# Designing an antibody Fv against a BON domain-containing protein

The binder covers a patch of helices and loops on a BON domain-containing protein from Acidimicrobiales. Aromatic side chains lie there among serines, charged residues and exposed backbone.

Target sequence: MRYEIHVDERIGASSSEWFDGMHITSGSEGTTIAGDVADQSALHGLLDRVRDFGLTVVSVTRVDPDPKERS

Starting Fv: VH: QVQLQQSGAEVKKPGSSVKVSCKASGGSVNRGVVSWVRQAPGQGLEWMGGIIRTRGTANYAQKFQGRVTITADESTSTAYMELSSLRSEDTAVYYCAQPRLTDLFNDYWGKGTLVTVSS VL: SYVLTQPPSASGTPGQRVAISCSGSNSKVLSRGVHWYQQLPGAAPKLLIYSNNKRPSGVPDRFSGSNSGTSASLAISRLQSEDEADYYCAAYGDNPSVMVFGGGTKVTVL

Backbone model:
């Protein structure tokens, strides 16, 4: 499943390896960390990493609203 | 602009304790993670321990278990490392390090705090 | 239980290439990525290479890194007198506050 995690802080794409290599997009409204997440354990691991760096979670969104079986 | 400001040099007697502070200032410092590293004269870098503020507990190198306590005060953006039962081989420069906000692999280091242990 | 091992010294003349090895005590320590710090005399360490081969902004391209899985290497091409420093390899644990350093390599420019 694809997820988007939005945080208030601006973090650069160079930090992606702390977040399992997920895609990082930064702008004036903060940062989106996005990509495929294997399971709920992986999702919680990403959120734990966000918390470890003291980042402020704005939203966690699953972005595939249609039930499609993709890798 | 951005500084990890460490407390000043100290001269200590064997058997005593030292508490070194590390205050982060500026908007580009990530305050969630602090690492403490020391360097004895002519020696290499030695990780002592670190803290993740949101977890409230620290991790310590086995060598320092029982003698080191790392804490953080979120309200002042200050981390502390306390080393007890000091010996002459604890004479070293003590550094703090914290990630940059915008590049979490790149870090800021304090200038170091010289602790000298002598009778 | 992680140990990173480096040669204690390396040397070269200006314009030459110097390489510094970093080997891990177990098969997993290098697979997490290796980072390199430069420490100029009297200064705090500065990140030079991260995640095996990536340079922070401002680090010259004559510094490069690699990781073969059993050994990592830092290379300094076109060696200059200001490259005379101590160099440390480092790795993070799963916990970002946990680090391990190699013993350091003193680079001398002859």
């Amino acid at each position: 499943m694809r997820y988007e995690i939005h945080v208030d802080e601006r973090i650069g794409a160079s930090s992606s390896e702390w977040f399992d290599g997920m895609h990082i997009t930064s702008g004036s409204e903060g940062t989106t960390i996005a990509g495929d997440v294997a399971d709920q354990s992986a999702l919680h691991g990403l959120l734990d990493r966000v918390r470890d760096f003291g980042l402020t979670v704005v939203s966690v969104t699953r972005v595939d609203p249609d039930p499609k079986e993709r890798s | 602009q951005v500084q990890l400001q460490q407390s000043g040099a100290e001269v200590k007697k064997p058997g005593s304790s030292v508490k070194v502070s590390c205050k982060a200032s500026g908007g580009s410092v990530n305050r969630g993670v602090v690492s403490w590293v020391r360097q004895a004269p002519g020696q290499g870098l030695e990780w002592m321990g670190g803290i993740i503020r949101t977890r409230g507990t620290a991790n310590y190198a086995q060598k320092f278990q029982g003698r080191v306590t790392i804490t953080a005060d979120e309200s002042t953006s200050t981390a502390y490392m306390e080393l007890s039962s000091l010996r002459s081989e604890d004479t070293a420069v003590y550094y703090c390090a914290q990630p940059r906000l915008t590049d979490l692999f790149n870090d800021y280091w304090g200038k170091g705090t010289l602790v000298t242990v002598s009778s | 239980s992680y140990v990173l091992t480096q040669p204690p010294s390396a040397s070269g003349t200006p314009g030459q290439r110097v390489a510094i090895s970093c080997s891990g005590s177990n098969s997993k320590v290098l697979s997490r990525g290796v980072h390199w710090y430069q420490q100029l005399p009297g200064a705090a360490p500065k990140l030079l290479i991260y995640s095996n081969n990536k340079r922070p902004s401002g680090v010259p391209d004559r510094f490069s890194g690699s990781n073969s899985g059993t050994s990592a290497s830092l290379a300094i091409s076109r060696l200059q007198s200001e490259d005379e420093a101590d160099y440390y390899c480092a790795a993070y644990g799963d916990n970002p506050s946990v680090m391990v350093f190699g013993g350091g390599t003193k680079v001398t420019v002859l």

Every structure and effect on binding described here comes from computation, with no experiment behind it. Numbering is sequential along each chain. Binder residues are marked VH or VL, and unmarked residues are the target's.

At the start, CDR-H3 lies across S15, W18 and F53, CDR-H2 meets R51 and D52, and CDR-L3 rests on W18 and F53. Each mutant is made from and compared with the parent sequence, the best design so far.

## VH L104P and VL P56L

What is the verdict on VH L104P with VL P56L? Beneficial, by prediction. In CDR-H3, leucine lay against S15, F19 and F53, its backbone hydrogen-bonded to S15 and W18, whereas proline only grazes S14. VL position 56, in CDR-L2, has no lasting contact either way. New hydrogen bonds from VH R31 to the F53 and G54 backbone may offset the loss. Both mutations enter the parent sequence.

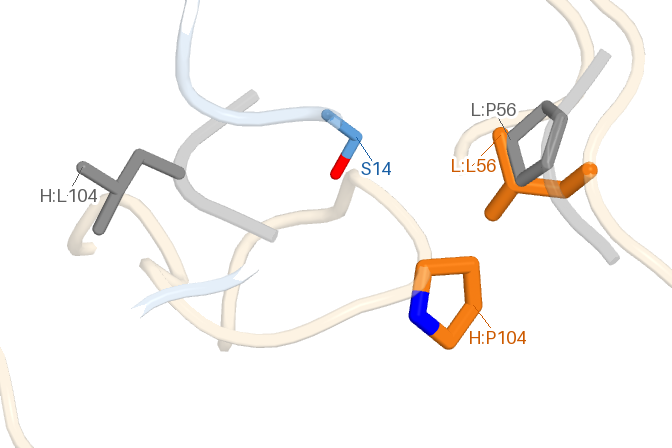
VH L104P and VL P56L are shown with S14, old side chains in gray, new ones in orange and the target's residues in blue. Each close-up shows one of several predicted models, with close polar atoms joined by dashes; only those that persist from model to model count as bonds in the text.

## VH R55Y and VL R32L/D94G

How does VH R55Y with VL R32L/D94G change affinity? It is predicted to lower it sharply. VH R55, in CDR-H2, formed salt bridges with D48 and D52, which tyrosine cannot do. VL R32 sat near the like-charged R49, to which the VL D94 backbone hydrogen-bonded. The mutant cannot be placed reliably, so the cause stays open.

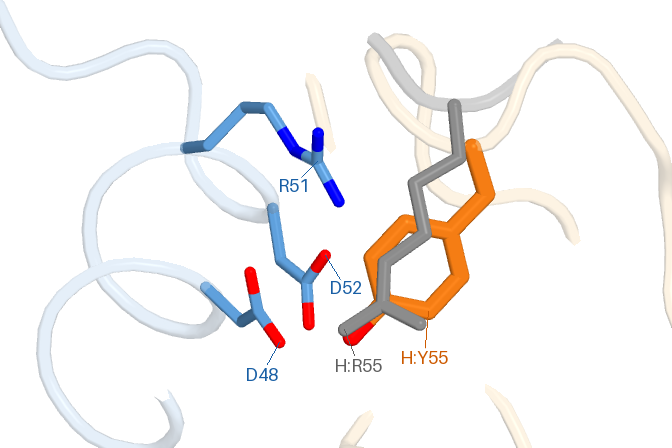
VH R55Y is laid onto the parent's pose beside D48, R51 and D52.

## VH D103L/F105R and VL Y92L

How should VH D103L/F105R with VL Y92L rank against the parent sequence? Far below it in predicted binding. VH D103 hydrogen-bonded to A13 and S14, while VH F105 and VL Y92 both lay against W18. No dependable complex emerges, but removing a polar anchor and aromatic neighbours of tryptophan is plausibly costly.

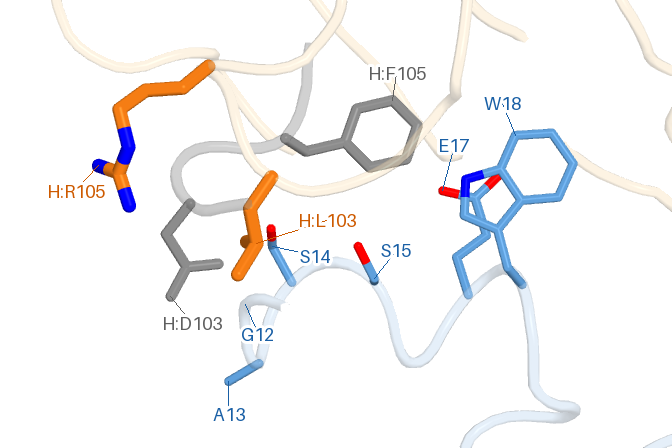
VH D103L/F105R is laid onto the parent's pose near A13, S14, E17 and W18.

## VH R55Y/P104L

What is the verdict on VH R55Y/P104L? Strongly detrimental in the model. Tyrosine trades arginine's salt bridges for contact with R51 and G54 and a hydrogen bond to the L55 backbone. The binder shifts, and the restored leucine meets R10 and I11 instead of its original partners. That displacement may explain the drop.

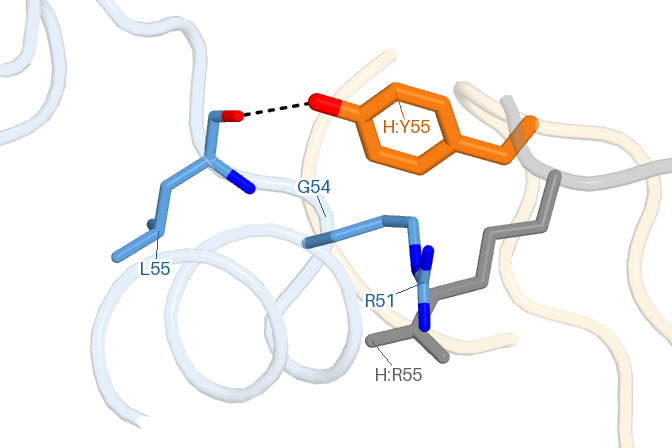
VH R55Y appears with R51, G54 and L55.

## VH R31Y/G32L/V33M

What does VH R31Y/G32L/V33M do to affinity? A steep fall is expected. In CDR-H1, VH R31 paired with E9, VH G32 skimmed D52, F53 and G54, and VH V33 rested on D52 and F53. Lost charge or crowding could be responsible, though there is no trustworthy structure to check.

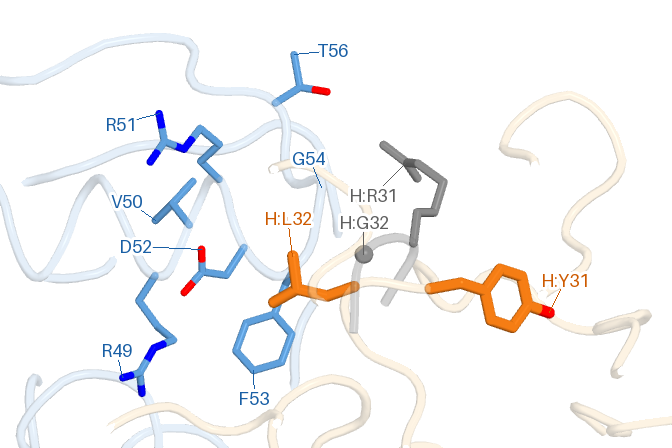
VH R31Y/G32L is laid onto the parent's pose near D52, F53, G54 and T56.

## VH T102E/P104L and VL D94G

Where does VH T102E/P104L with VL D94G rank? Above the parent sequence in predicted binding. Where proline only brushed S14, leucine settles against I11, S15, F19 and F53 and regains its backbone hydrogen bonds to S15 and W18. VH E102 bonds backbone to backbone with G12, which threonine merely grazed, while VL G94 gives up the bond to R49.

Burying leucine among hydrophobic residues may drive the gain, though it is not tested alone. All three mutations are carried forward.

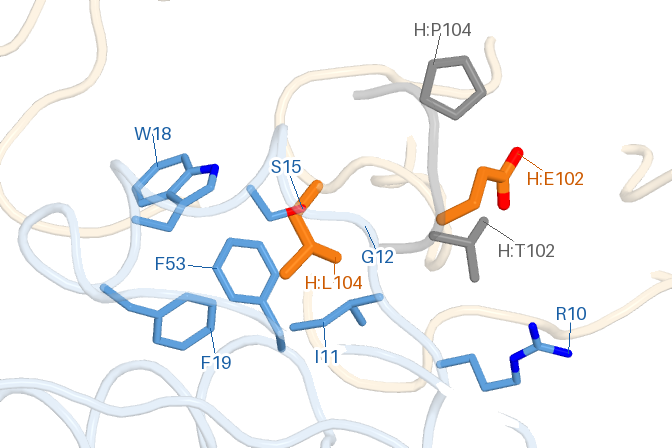
VH T102E/P104L appears with I11, G12, S15, W18, F19 and F53.

## VH G32D/F105L

What is the verdict on VH G32D/F105L? Highly detrimental, as computed. The VH F105 ring spanned S15, E17 and W18, and VH G32 sat beside D52. The mutant's placement is uncertain, but leucine may cover tryptophan less well, and aspartate adds bulk and negative charge near an acid.

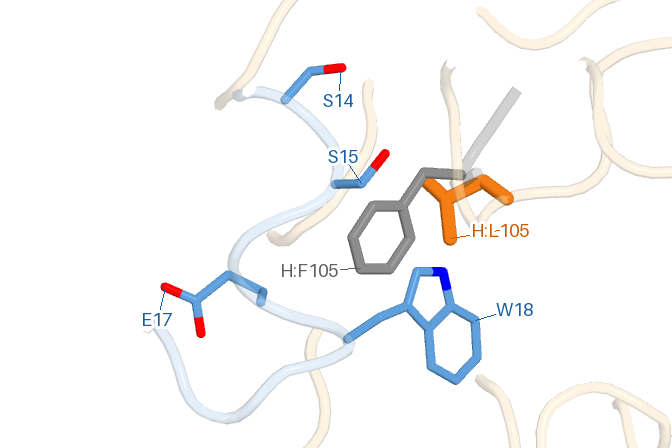
VH F105L is laid onto the parent's pose beside S14, S15, E17 and W18.

## VH R55Y/D103N

How does VH R55Y/D103N change affinity? It is predicted to lower it greatly. Tyrosine gives up the salt bridges to D48 and D52 and hydrogen-bonds to R51 and the D48 backbone. Asparagine loses aspartate's hydrogen bond to S14. VH L104 and VH F105 also release S15, and the latter leaves E17, suggesting a loosened CDR-H3.

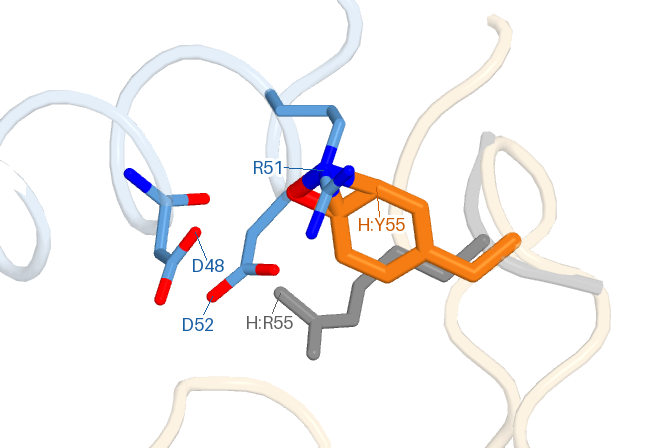
VH R55Y appears with D48, R51 and D52.

## VH V33L and VL Y92K/N95Y

How should VH V33L with VL Y92K/N95Y rank? Below the parent sequence in modelled binding. Each position keeps its partner: VH L33 meets F53, VL K92 meets W18 and VL Y95 just reaches D52. Elsewhere, VH R55 loses its salt bridge to D48 and VL K54 gains one to E17. These contacts do not clearly explain the decline.

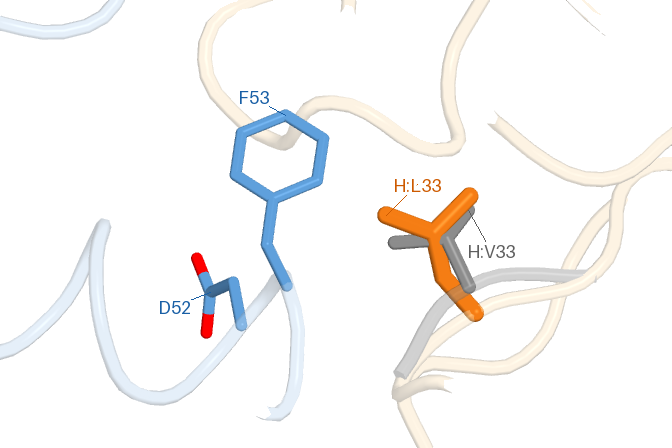
VH V33L appears with D52 and F53.

## VH N30S/V33L/L101R

What is the verdict on VH N30S/V33L/L101R? Very detrimental, by prediction. Serine preserves the hydrogen bond to the F53 backbone, and arginine lies against E9 as leucine did. VH L33 only skims F53, so valine may fit better, but such modest changes hardly account for so large a loss.

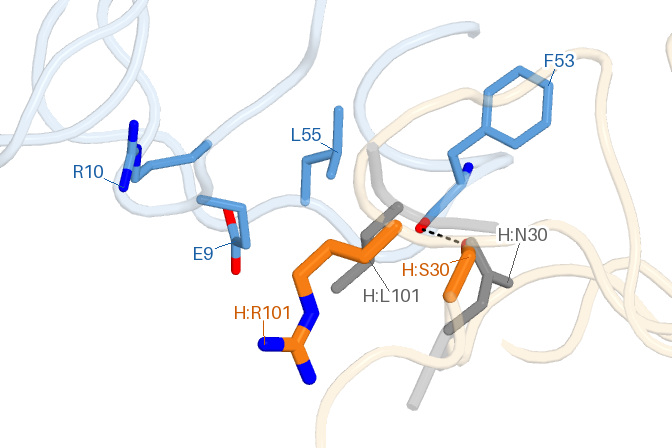
VH N30S/L101R appears with E9, R10, F53 and L55.

## VH G32K/F105L and VL Y92V

What does VH G32K/F105L with VL Y92V do to affinity? The computed effect is a large drop. Smaller aliphatic side chains replace the rings that met W18, and lysine replaces a glycine close to F53. No reliable arrangement is found, so poorer tryptophan coverage and crowding remain conjectures.

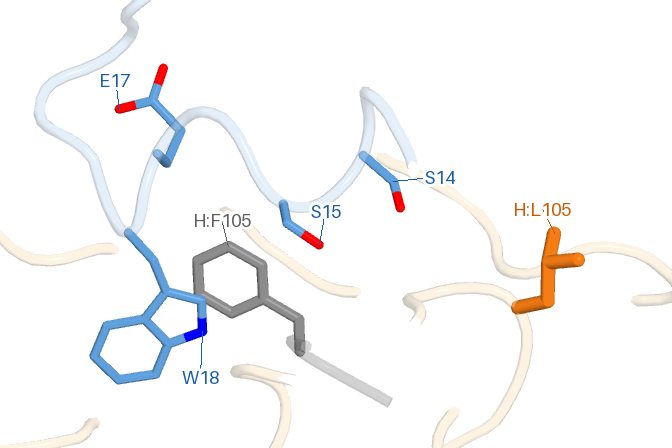
VH F105L is overlaid on the parent's pose with S14, S15, E17 and W18.

## VH N30S/E102Q/D103N

Where does VH N30S/E102Q/D103N rank? Far below the parent sequence in expected binding. Serine and glutamine retain the hydrogen bonds to the F53 and G12 backbone, but asparagine loses the one to S14. As with VH R55Y/D103N, CDR-H3 loses contacts with S15 and E17, hinting that aspartate steadies the loop in this parent.

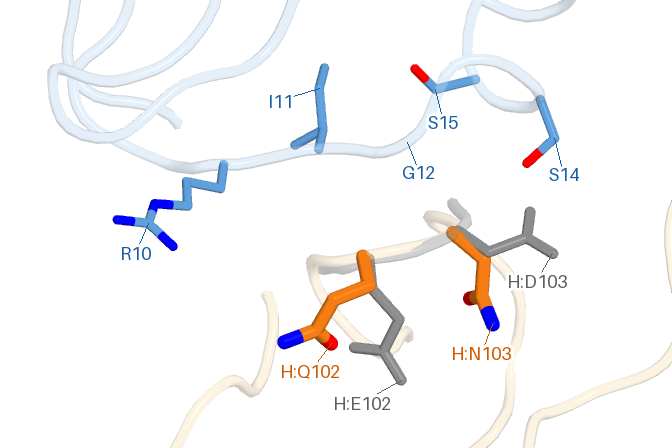
VH E102Q/D103N appears with I11, G12, S14 and S15.

## VH R55Y/D103N and VL R32L

What is the verdict on VH R55Y/D103N with VL R32L? Beneficial in the model. In CDR-L1, VL R32 had no stable partner, whereas leucine lies against E17 and W18. VH Y55 exchanges salt bridges for a hydrogen bond to R51. VH N103 rests on S14, which now hydrogen-bonds to VL Y50, and VL K54 pairs with E17.

VH R55Y/D103N alone fares far worse on the same parent, so VL R32L makes the difference, probably by extending the nonpolar cover over W18. Context matters, since it does not rescue the earlier mutant with VH R55Y and VL D94G. All three mutations join the parent sequence.

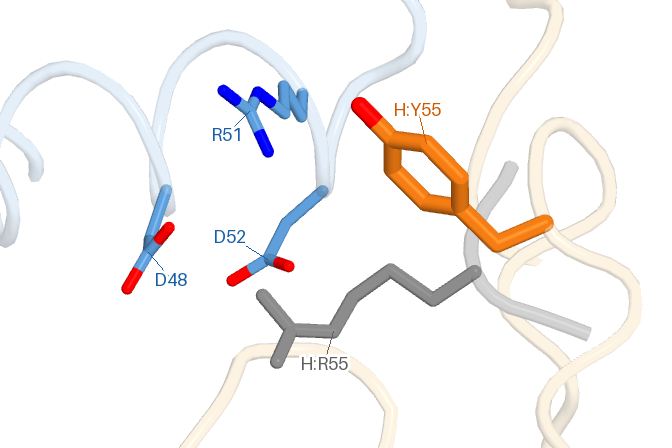
VH R55Y is shown beside D48, R51 and D52.

## VH G32F/T54S/F105A

How does VH G32F/T54S/F105A change affinity? It is expected to lower it severely. Alanine loses the ring's contacts with S15, E17 and W18, while VH F32 and VH S54 lose their predecessors' faint contacts around G54. The binder shifts and VH P99 leaves F53. A gap beside W18, added bulk in CDR-H1, or both may unseat it.

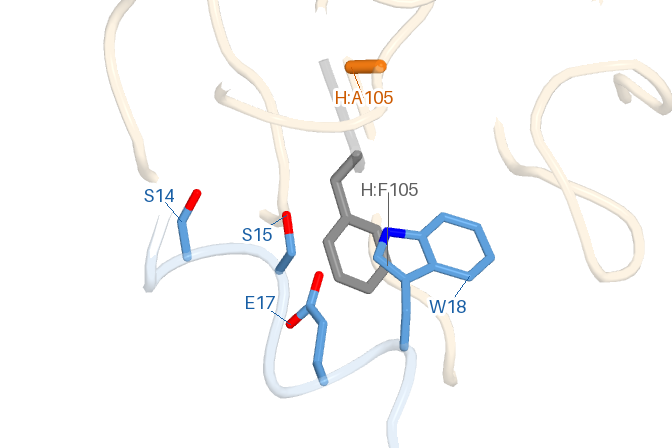
VH F105A appears with S14, S15, E17 and W18.

## VH Y55R/D107L

How should VH Y55R/D107L rank? About level with the parent sequence in predicted binding. Arginine recovers the salt bridge to D52, but replaces tyrosine's hydrogen bond to R51 with a close approach of like charges, effects that may cancel. VH position 107, in CDR-H3, has no persistent contact before or after. The parent sequence is kept.

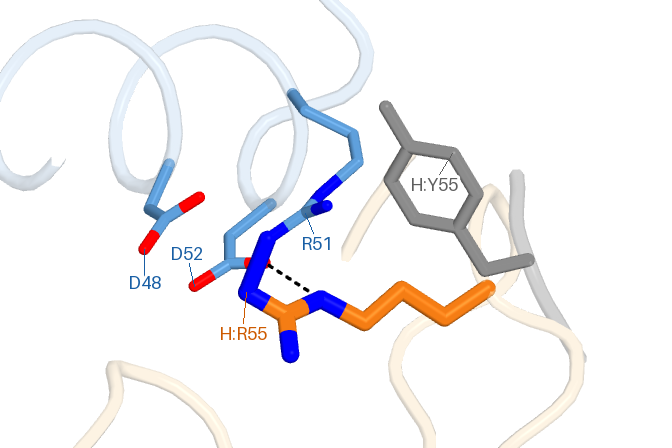
VH Y55R appears with D48, R51 and D52.

## VH F105V and VL Y50L/P96I

What is the verdict on VH F105V with VL Y50L/P96I? Strongly detrimental, as computed. Valine loses hold of S15, E17 and W18, and the framework leucine cannot replace tyrosine's hydrogen bond to S14. In CDR-L3, isoleucine keeps proline's contacts with W18 and F53 but drops R49 and D52. Any of these losses could contribute.

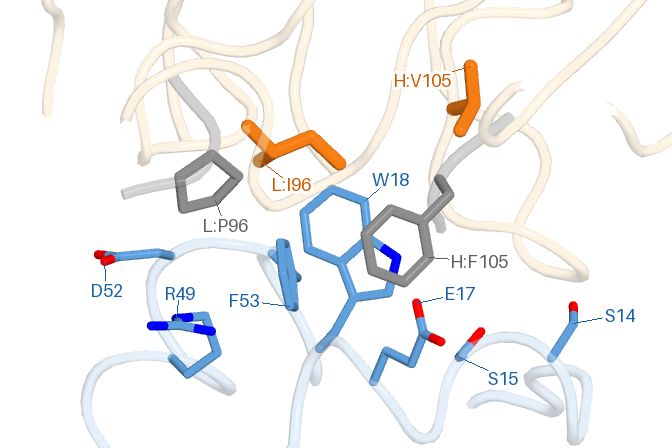
VH F105V and VL P96I appear with S15, E17, W18, R49, D52 and F53.

## The resulting design

The best design carries VH R55Y/T102E/D103N and VL R32L/P56L/D94G, and is predicted to bind far better than the starting Fv.

Final sequence: VH: QVQLQQSGAEVKKPGSSVKVSCKASGGSVNRGVVSWVRQAPGQGLEWMGGIIRTYGTANYAQKFQGRVTITADESTSTAYMELSSLRSEDTAVYYCAQPRLENLFNDYWGKGTLVTVSS VL: SYVLTQPPSASGTPGQRVAISCSGSNSKVLSLGVHWYQQLPGAAPKLLIYSNNKRLSGVPDRFSGSNSGTSASLAISRLQSEDEADYYCAAYGGNPSVMVFGGGTKVTVL

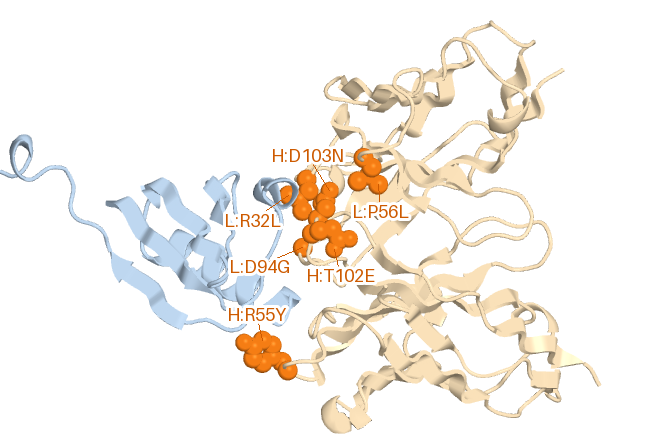
The whole complex shows the target in pale blue and the binder in pale orange, with side chains that differ from the start as orange spheres.

## What this target wants from a binder

The predictions favor nonpolar cover over W18 and F53. Aromatic VH F105 and VL Y92 surround W18 together with VL L32 and VL P96, while compact VH V33 and VH P99 meet F53. VH L104 reaches F19 and F53, although proline there also appears in an improved mutant.

Around this core, they favor CDR-H3 backbone hydrogen bonds to G12, S15 and W18, and a hydrogen-bonding partner for S14, such as VH D103 or VL Y50. Basic VH R31 and VL K54 complement E9 and E17. VH position 55 accepts tyrosine or arginine in the final setting, but VH R55Y and VH D103N succeed only alongside VL R32L.

The predictions argue against replacing the rings of VH F105 or VL Y92, and against enlarging VH G32 or VH V33. Every mutant that does so ranks lower, though each carries other mutations that may share the blame.